Q: I have a nanobody designed against a DUF1653 domain-containing protein.

The target sequence is: MKRHEIEPGIYRHFKGNEYEVLGVAHHSETEEPFVVYRALYGDYGLWVRPLEMFCEKVDKNTYPDAEQEYRFERIRA

The starting binder is: QVQLQESGGGLVQPGGSLRLSCAASGFTLNSYVMNWVRQAPGEGREWVSSISNRGGITYYADSVKGRFTIARDNVKNTLYLLMDSLKSDDTAVYYCARERPGAFDDPFGYDSWGQGTQVTVSS

Backbone model:
Amino acid sequence: MKRHEIEPGIYRHFKGNEYEVLGVAHHSETEEPFVVYRALYGDYGLWVRPLEMFCEKVDKNTYPDAEQEYRFERIRA
Amino acid sequence: QVQLQESGGGLVQPGGSLRLSCAASGFTLNSYVMNWVRQAPGEGREWVSSISNRGGITYYADSVKGRFTIARDNVKNTLYLLMDSLKSDDTAVYYCARERPGAFDDPFGYDSWGQGTQVTVSS
């Protein structure tokens, strides 16, 4: 499995909401990589998502009108 | 306490129109991605439409594109689904659902939804 490079910054989810990505963290026991990010809406909560899932492409069968290729795309530093 | 209350459903003939409403309380509607989800008899829930927390960015399931419009009124804290050109296949209970931040389109990704409102399309 390739390790993805995730730069910190502001990312846009394909549904239009924005997140601050802080970086990639690793589970201390299993070393599984997670992207750490803060929602810039709602309660501004801090979340983790497995790195592979964060880097997935939009399912165009479900969301045929989505303009983004990837579920999360970096829009600024 | 977060609450969502759907209304505006009913019986309508094919080709007809309805406007569904979802009154939100306990949170500010425009601070969340909001969704309409429907469930036809004997079927699982089907995502229908989303509107972003920033407004103006909307997505629709292919089955409703061009016929349904999602909108919200931030003053009334109310979400709408304007349904035109209704077909028998649109018969379902329609739910307004608040998307959990970080869950996105995960089947368990809604942290609040209402009791639903029935839409029945028949001649």

How does it sit?

A: The structures and effects on binding here are informed guesses from a prediction model, and none is measured. With each chain numbered sequentially, the binder's CDR1 meets the target's Gly42 and Asn17. In CDR2, Asn53 rests on target Tyr41, and Tyr59 lies against the target loops carrying Phe14 and Asp65. In CDR3, Glu99 and Asp105 form salt bridges with target Lys15 and Arg71, while Phe104 sits on a largely aromatic patch.

Q: Can I order G102F without worrying about losing binding?

A: No, binding is predicted to drop. In CDR3, the backbone of Gly102 hydrogen-bonds to target Tyr37. The mutant cannot be placed reliably on the target, which suggests there is too little room for a ring.

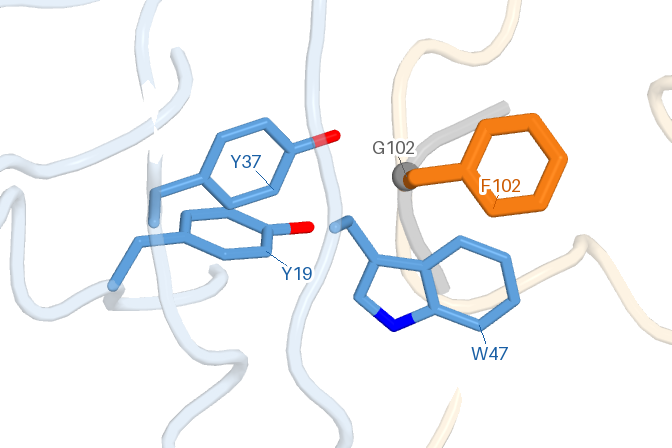
G102F, with the old residue in gray, the new one in orange, and target Tyr19, Tyr37 and Trp47 in blue. Each close-up shows one of several predicted models, with close polar atoms joined by dashes; the discussion ignores those that don't recur across predictions.

Q: If the baseline, still the starting design, acquires D105L, which way does binding move?

A: Probably nowhere; the prediction stays flat. Leucine gives up the salt bridge to target Arg71 and a hydrogen bond to target Tyr63, and finds no lasting partner. New packing by binder Tyr59 and Ala103 may compensate. Asp105 stays.

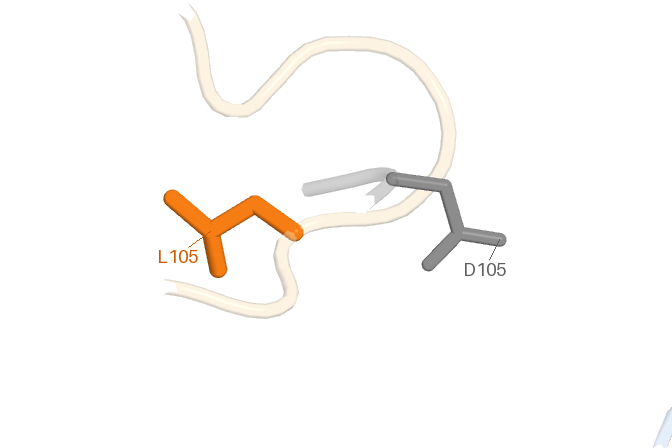
D105L, with the old binder laid onto the new pose and no target residue near enough to draw.

Q: Is E99Y bad news for binding?

A: Yes, predicted binding is weaker. A bulky, neutral ring replaces the carboxylate that pairs with target Lys15, and the mutant has no dependable pose. That charge pair may help locate CDR3.

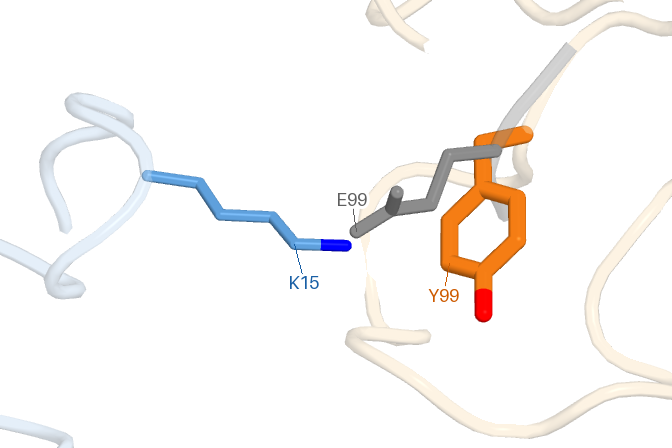
E99Y beside target Lys15.

Q: Is S31D safe to order?

A: Yes, binding is expected to hold steady. Ser31 in CDR1 shares a backbone hydrogen bond with target Gly42, whereas aspartate only grazes target Tyr41 and Gly42. That bond seems dispensable, but with nothing gained, the baseline keeps serine.

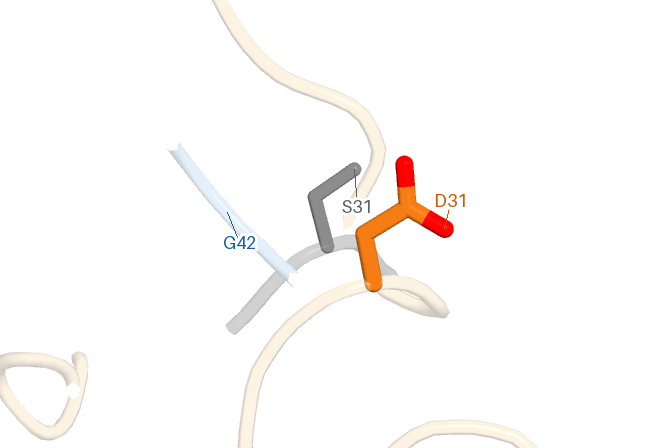
S31D beside target Gly42.

Q: Suppose the baseline picks up Y59K. Where does binding go?

A: Downward, in the prediction. Tyr59 hydrogen-bonds to the backbone of target Phe14 and lies against the target's Phe14, Lys15, Asp65 and Ala66. With lysine, no convincing complex emerges. Losing the broad ring and putting a positive charge near target Lys15 could both contribute.

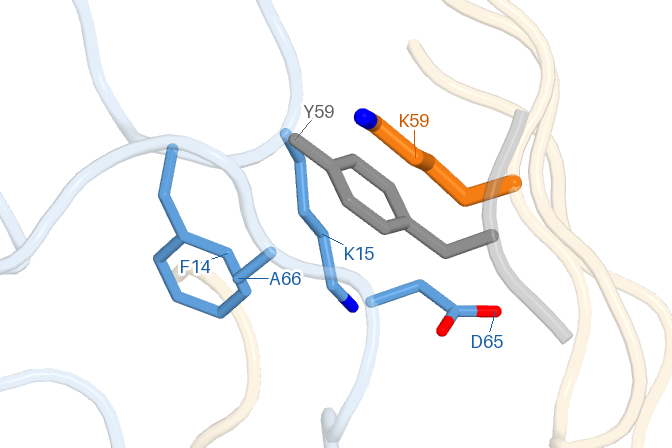
Y59K among target Phe14, Lys15, Asp65 and Ala66.

Q: Does F104S spell trouble for binding?

A: No, predicted binding improves greatly, and this mutant becomes the baseline. Phe104 presses against the target's His13, Tyr19, Tyr37, Arg49 and Phe72, while serine just brushes its Lys15, Arg49 and Arg71. Elsewhere, binder Tyr59 gains contact with target Tyr63. The lost packing does not explain a gain, though the ring may crowd this patch and keep CDR3 from settling.

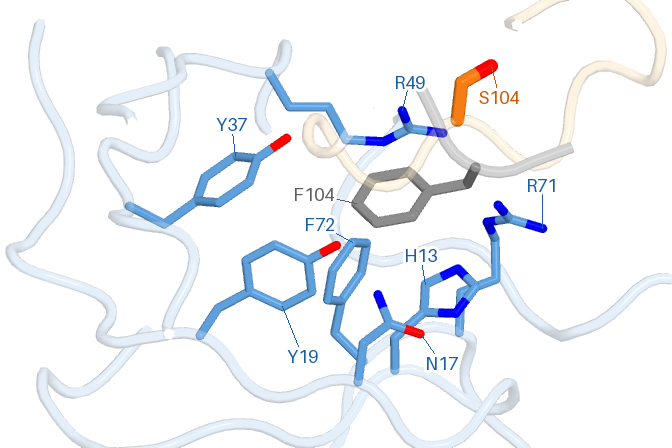
F104S with target His13, Asn17, Tyr19, Tyr37, Arg49, Arg71 and Phe72.

Q: Can I add G102I without losing binding?

A: No, modelled binding falls sharply. Isoleucine touches the target's Trp47, but the backbone hydrogen bond to target Tyr37 disappears, and binder Arg100 loses its own contact with that tryptophan. As with phenylalanine, the loop seems to need glycine's small size or backbone freedom.

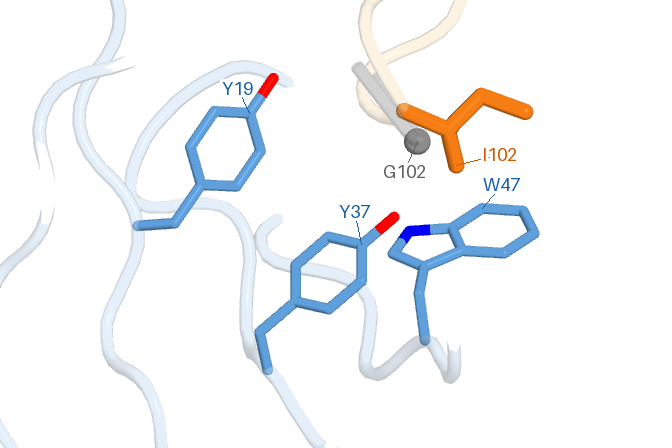
G102I with target Tyr19, Tyr37 and Trp47.

Q: In which direction would Y32N move binding?

A: Steeply downward, by the prediction. Tyr32 in CDR1 lies against target Gly42, while asparagine hardly reaches target Tyr41. Glycine leaves its backbone exposed for a flat ring to cover, which a short amide probably does poorly. Contacts also shift elsewhere, with binder Tyr59 leaving target Tyr63.

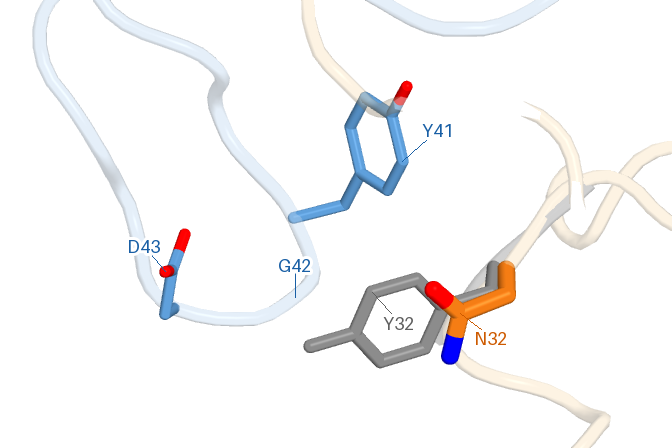
Y32N beside target Tyr41, Gly42 and Asp43.

Q: Would P101N be bad news?

A: Yes, binding is computed to weaken. Pro101 in CDR3 nestles against the target's Tyr41 and Trp47, and its backbone hydrogen-bonds to target Tyr19 and Tyr41. Asparagine keeps all this and adds hydrogen bonds to target Asp43 and Trp47, so the contacts do not account for the loss. Proline's rigidity may be what matters.

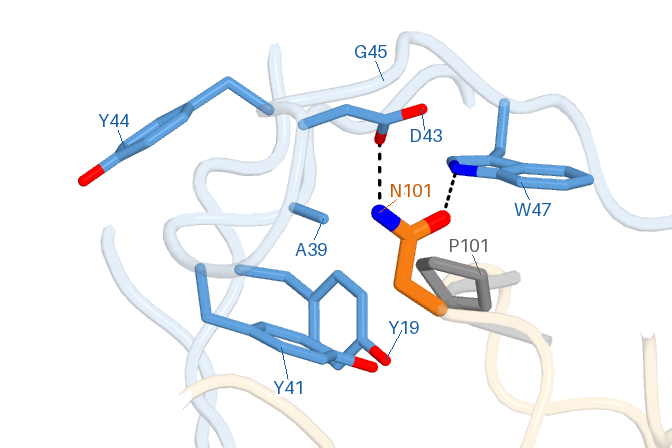
P101N with target Tyr19, Ala39, Tyr41, Asp43, Tyr44, Gly45 and Trp47.

Q: Could I order A103G and keep binding intact?

A: No, the predicted result is a drop. Either residue at this CDR3 position only skims target Arg49. In the mutant, however, binder Asp105 comes near the like-charged target Glu56, and binder Ser31 loses its backbone bond. Another glycine beside Gly102 may leave the loop too loose.

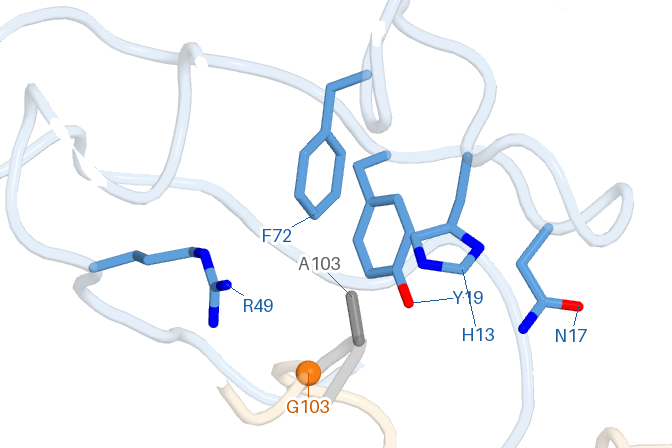
A103G with target His13, Asn17, Tyr19, Arg49 and Phe72.

Q: If the baseline takes on P101W, what happens to binding?

A: It is predicted to go far down. Proline's fit against target Tyr41 and Trp47 gives way to a complex with no trustworthy arrangement. Like asparagine, tryptophan removes the backbone constraint, and it is probably too large as well.

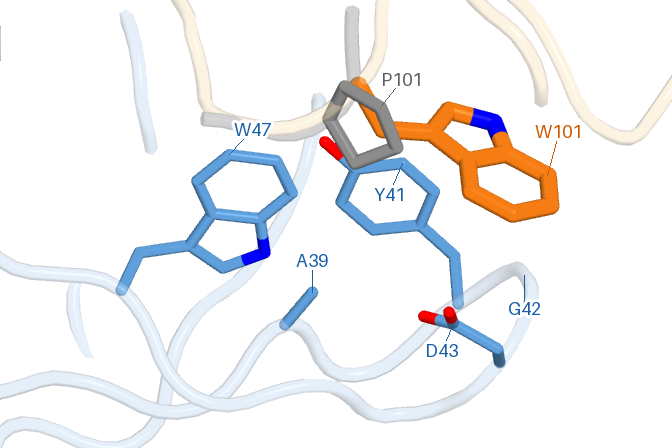
P101W with target Ala39, Tyr41, Gly42, Asp43 and Trp47.

Q: Is N53L harmful to binding?

A: No, the prediction is good news, and N53L joins F104S in the baseline. Both side chains contact target Asn17 and Tyr41 from CDR2. With the partners unchanged, a plausible reason is that leucine suits the tyrosine ring and costs less to pull out of water than an amide.

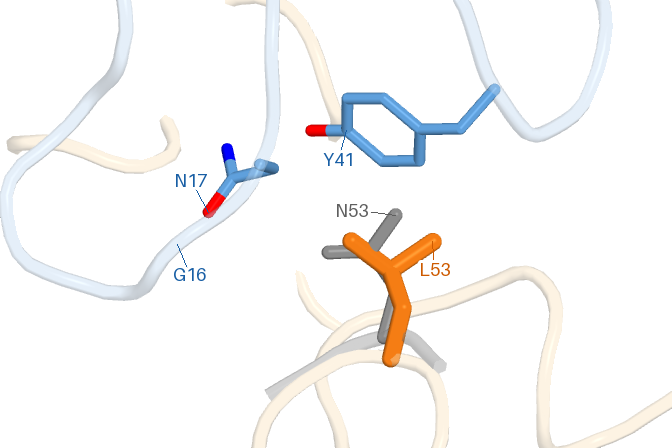
N53L beside target Gly16, Asn17 and Tyr41.

Q: Can I order E99D without risking binding?

A: No, expected binding declines. Aspartate retains the salt bridge to target Lys15, but binder Asp105 approaches target Glu56 and binder Ser31 loses its bond to target Gly42. The shorter side chain may tug the binder out of position. Taken with E99Y, this suggests that both charge and reach count.

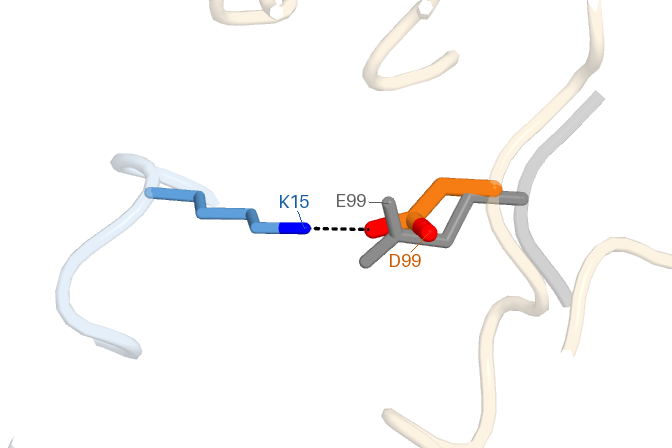
E99D beside target Lys15.

Q: Which way does binding move with N30G?

A: Upward, according to the model, so the mutation is carried forward. Neither residue at this CDR1 position holds a stable contact with the target. Elsewhere, binder Ile57 gains packing against target Lys15, while binder Leu53 leaves target Asn17. The effect looks indirect, perhaps because glycine lets the loop turn more comfortably.

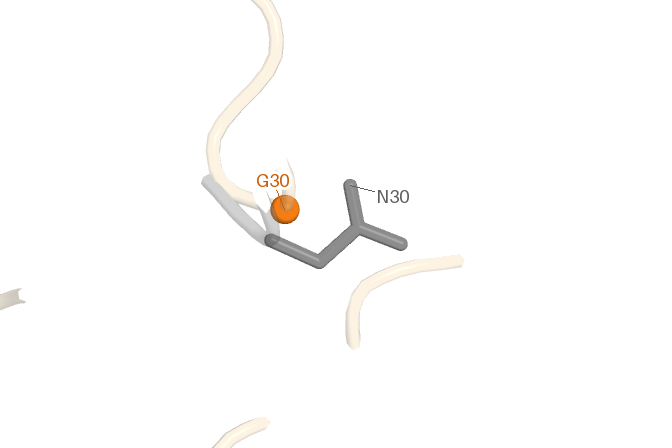
N30G, with no target residue close enough to draw.

Q: Is S104T bad news for the binder?

A: No, predicted binding is neither better nor worse. Ser104 now only brushes target Arg71. Threonine rests against target His13 and hydrogen-bonds to it, while binder Glu99 loses its packing against target Lys15. Either small polar residue seems acceptable, and serine stays.

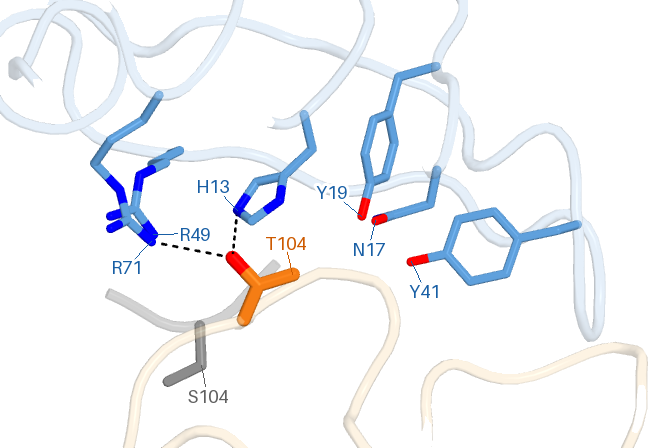
S104T with target His13, Asn17, Tyr19, Tyr41, Arg49 and Arg71.

Q: Could I safely order the reversion L53N?

A: No, a large loss of binding is predicted. Asparagine still touches target Tyr41 and regains target Asn17, but binder Ile57 comes off target Lys15. This supports a preference for leucine's nonpolar surface, now with Gly30 present too.

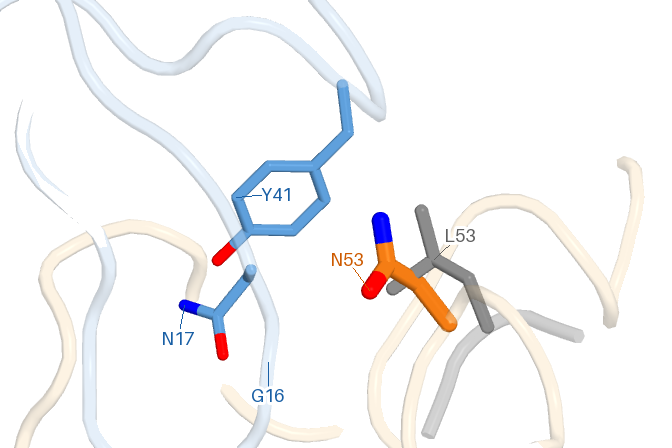
L53N beside target Gly16, Asn17 and Tyr41.

Q: And if the baseline acquires L53W, where does binding head?

A: A long way down, as modelled. Tryptophan contacts target Tyr41 just as leucine does, yet binder Ile57 again loses target Lys15. Being hydrophobic is apparently not enough, and the larger ring may disturb how CDR2 sits.

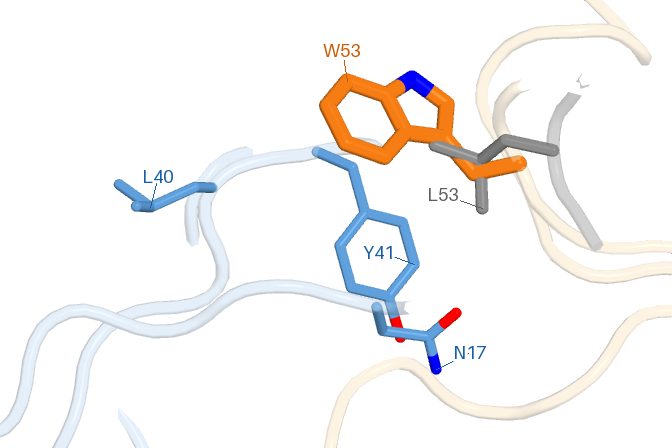
L53W beside target Asn17, Leu40 and Tyr41.

Q: Does P107H hurt binding?

A: No, it is predicted to make little difference. Neither proline nor histidine at this CDR3 position keeps hold of the target, which probably explains the tolerance. The baseline retains proline.

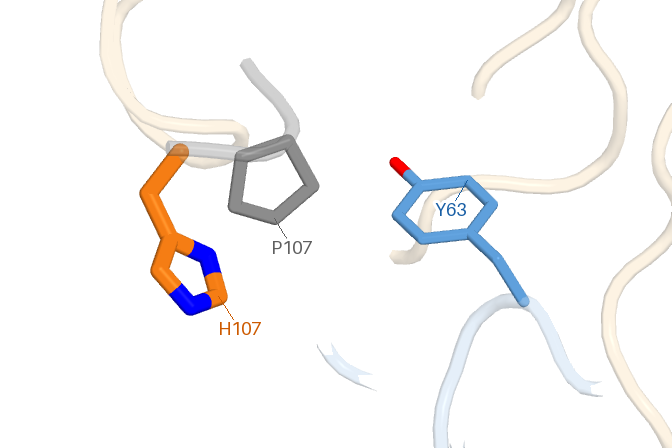
P107H near target Tyr63.

Q: Which design comes out best overall?

A: N30G+N53L+F104S, which has a confidently modelled interface and far better predicted binding than the start.

Its sequence is: QVQLQESGGGLVQPGGSLRLSCAASGFTLGSYVMNWVRQAPGEGREWVSSISLRGGITYYADSVKGRFTIARDNVKNTLYLLMDSLKSDDTAVYYCARERPGASDDPFGYDSWGQGTQVTVSS

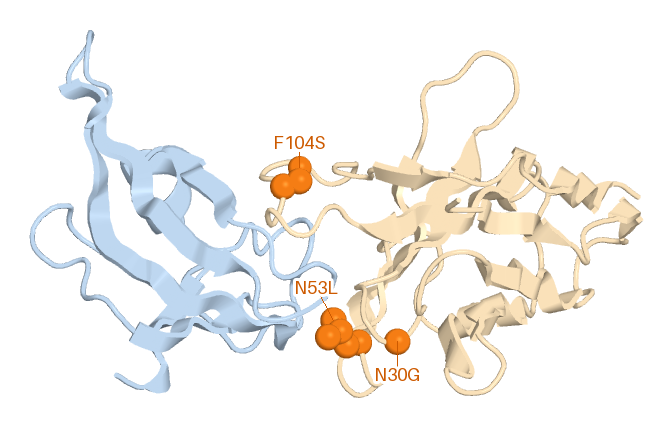
The whole final complex, with the target in pale blue, the binder in pale orange and the changes N30G+N53L+F104S as orange spheres.

Q: What does this target want from a binder?

A: The predictions favor a compact CDR3 against the target's aromatic surface. That means Glu99 reaching target Lys15, a rigid Pro101 against target Tyr41 and Trp47, Gly102 bonding to target Tyr37, Ala103 against target Tyr19 and Phe72, and a small polar serine or threonine at 104. Around that loop, they favor tyrosines at binder positions 32 and 59 to cover the target's loops, a medium-sized nonpolar leucine at 53 against target Tyr41, and glycine at 30, away from direct contact.

Binder positions 31, 105 and 107 tolerate the mutations tried. The predictions argue against large side chains at 101, 102 and 104, asparagine or tryptophan at 53, a shorter or neutral residue at 99, the loss of either tyrosine, and added flexibility at 101 or 103. Extra contacts alone are a poor guide, since P101N adds them and weakens predicted binding, while F104S sheds them and greatly improves it.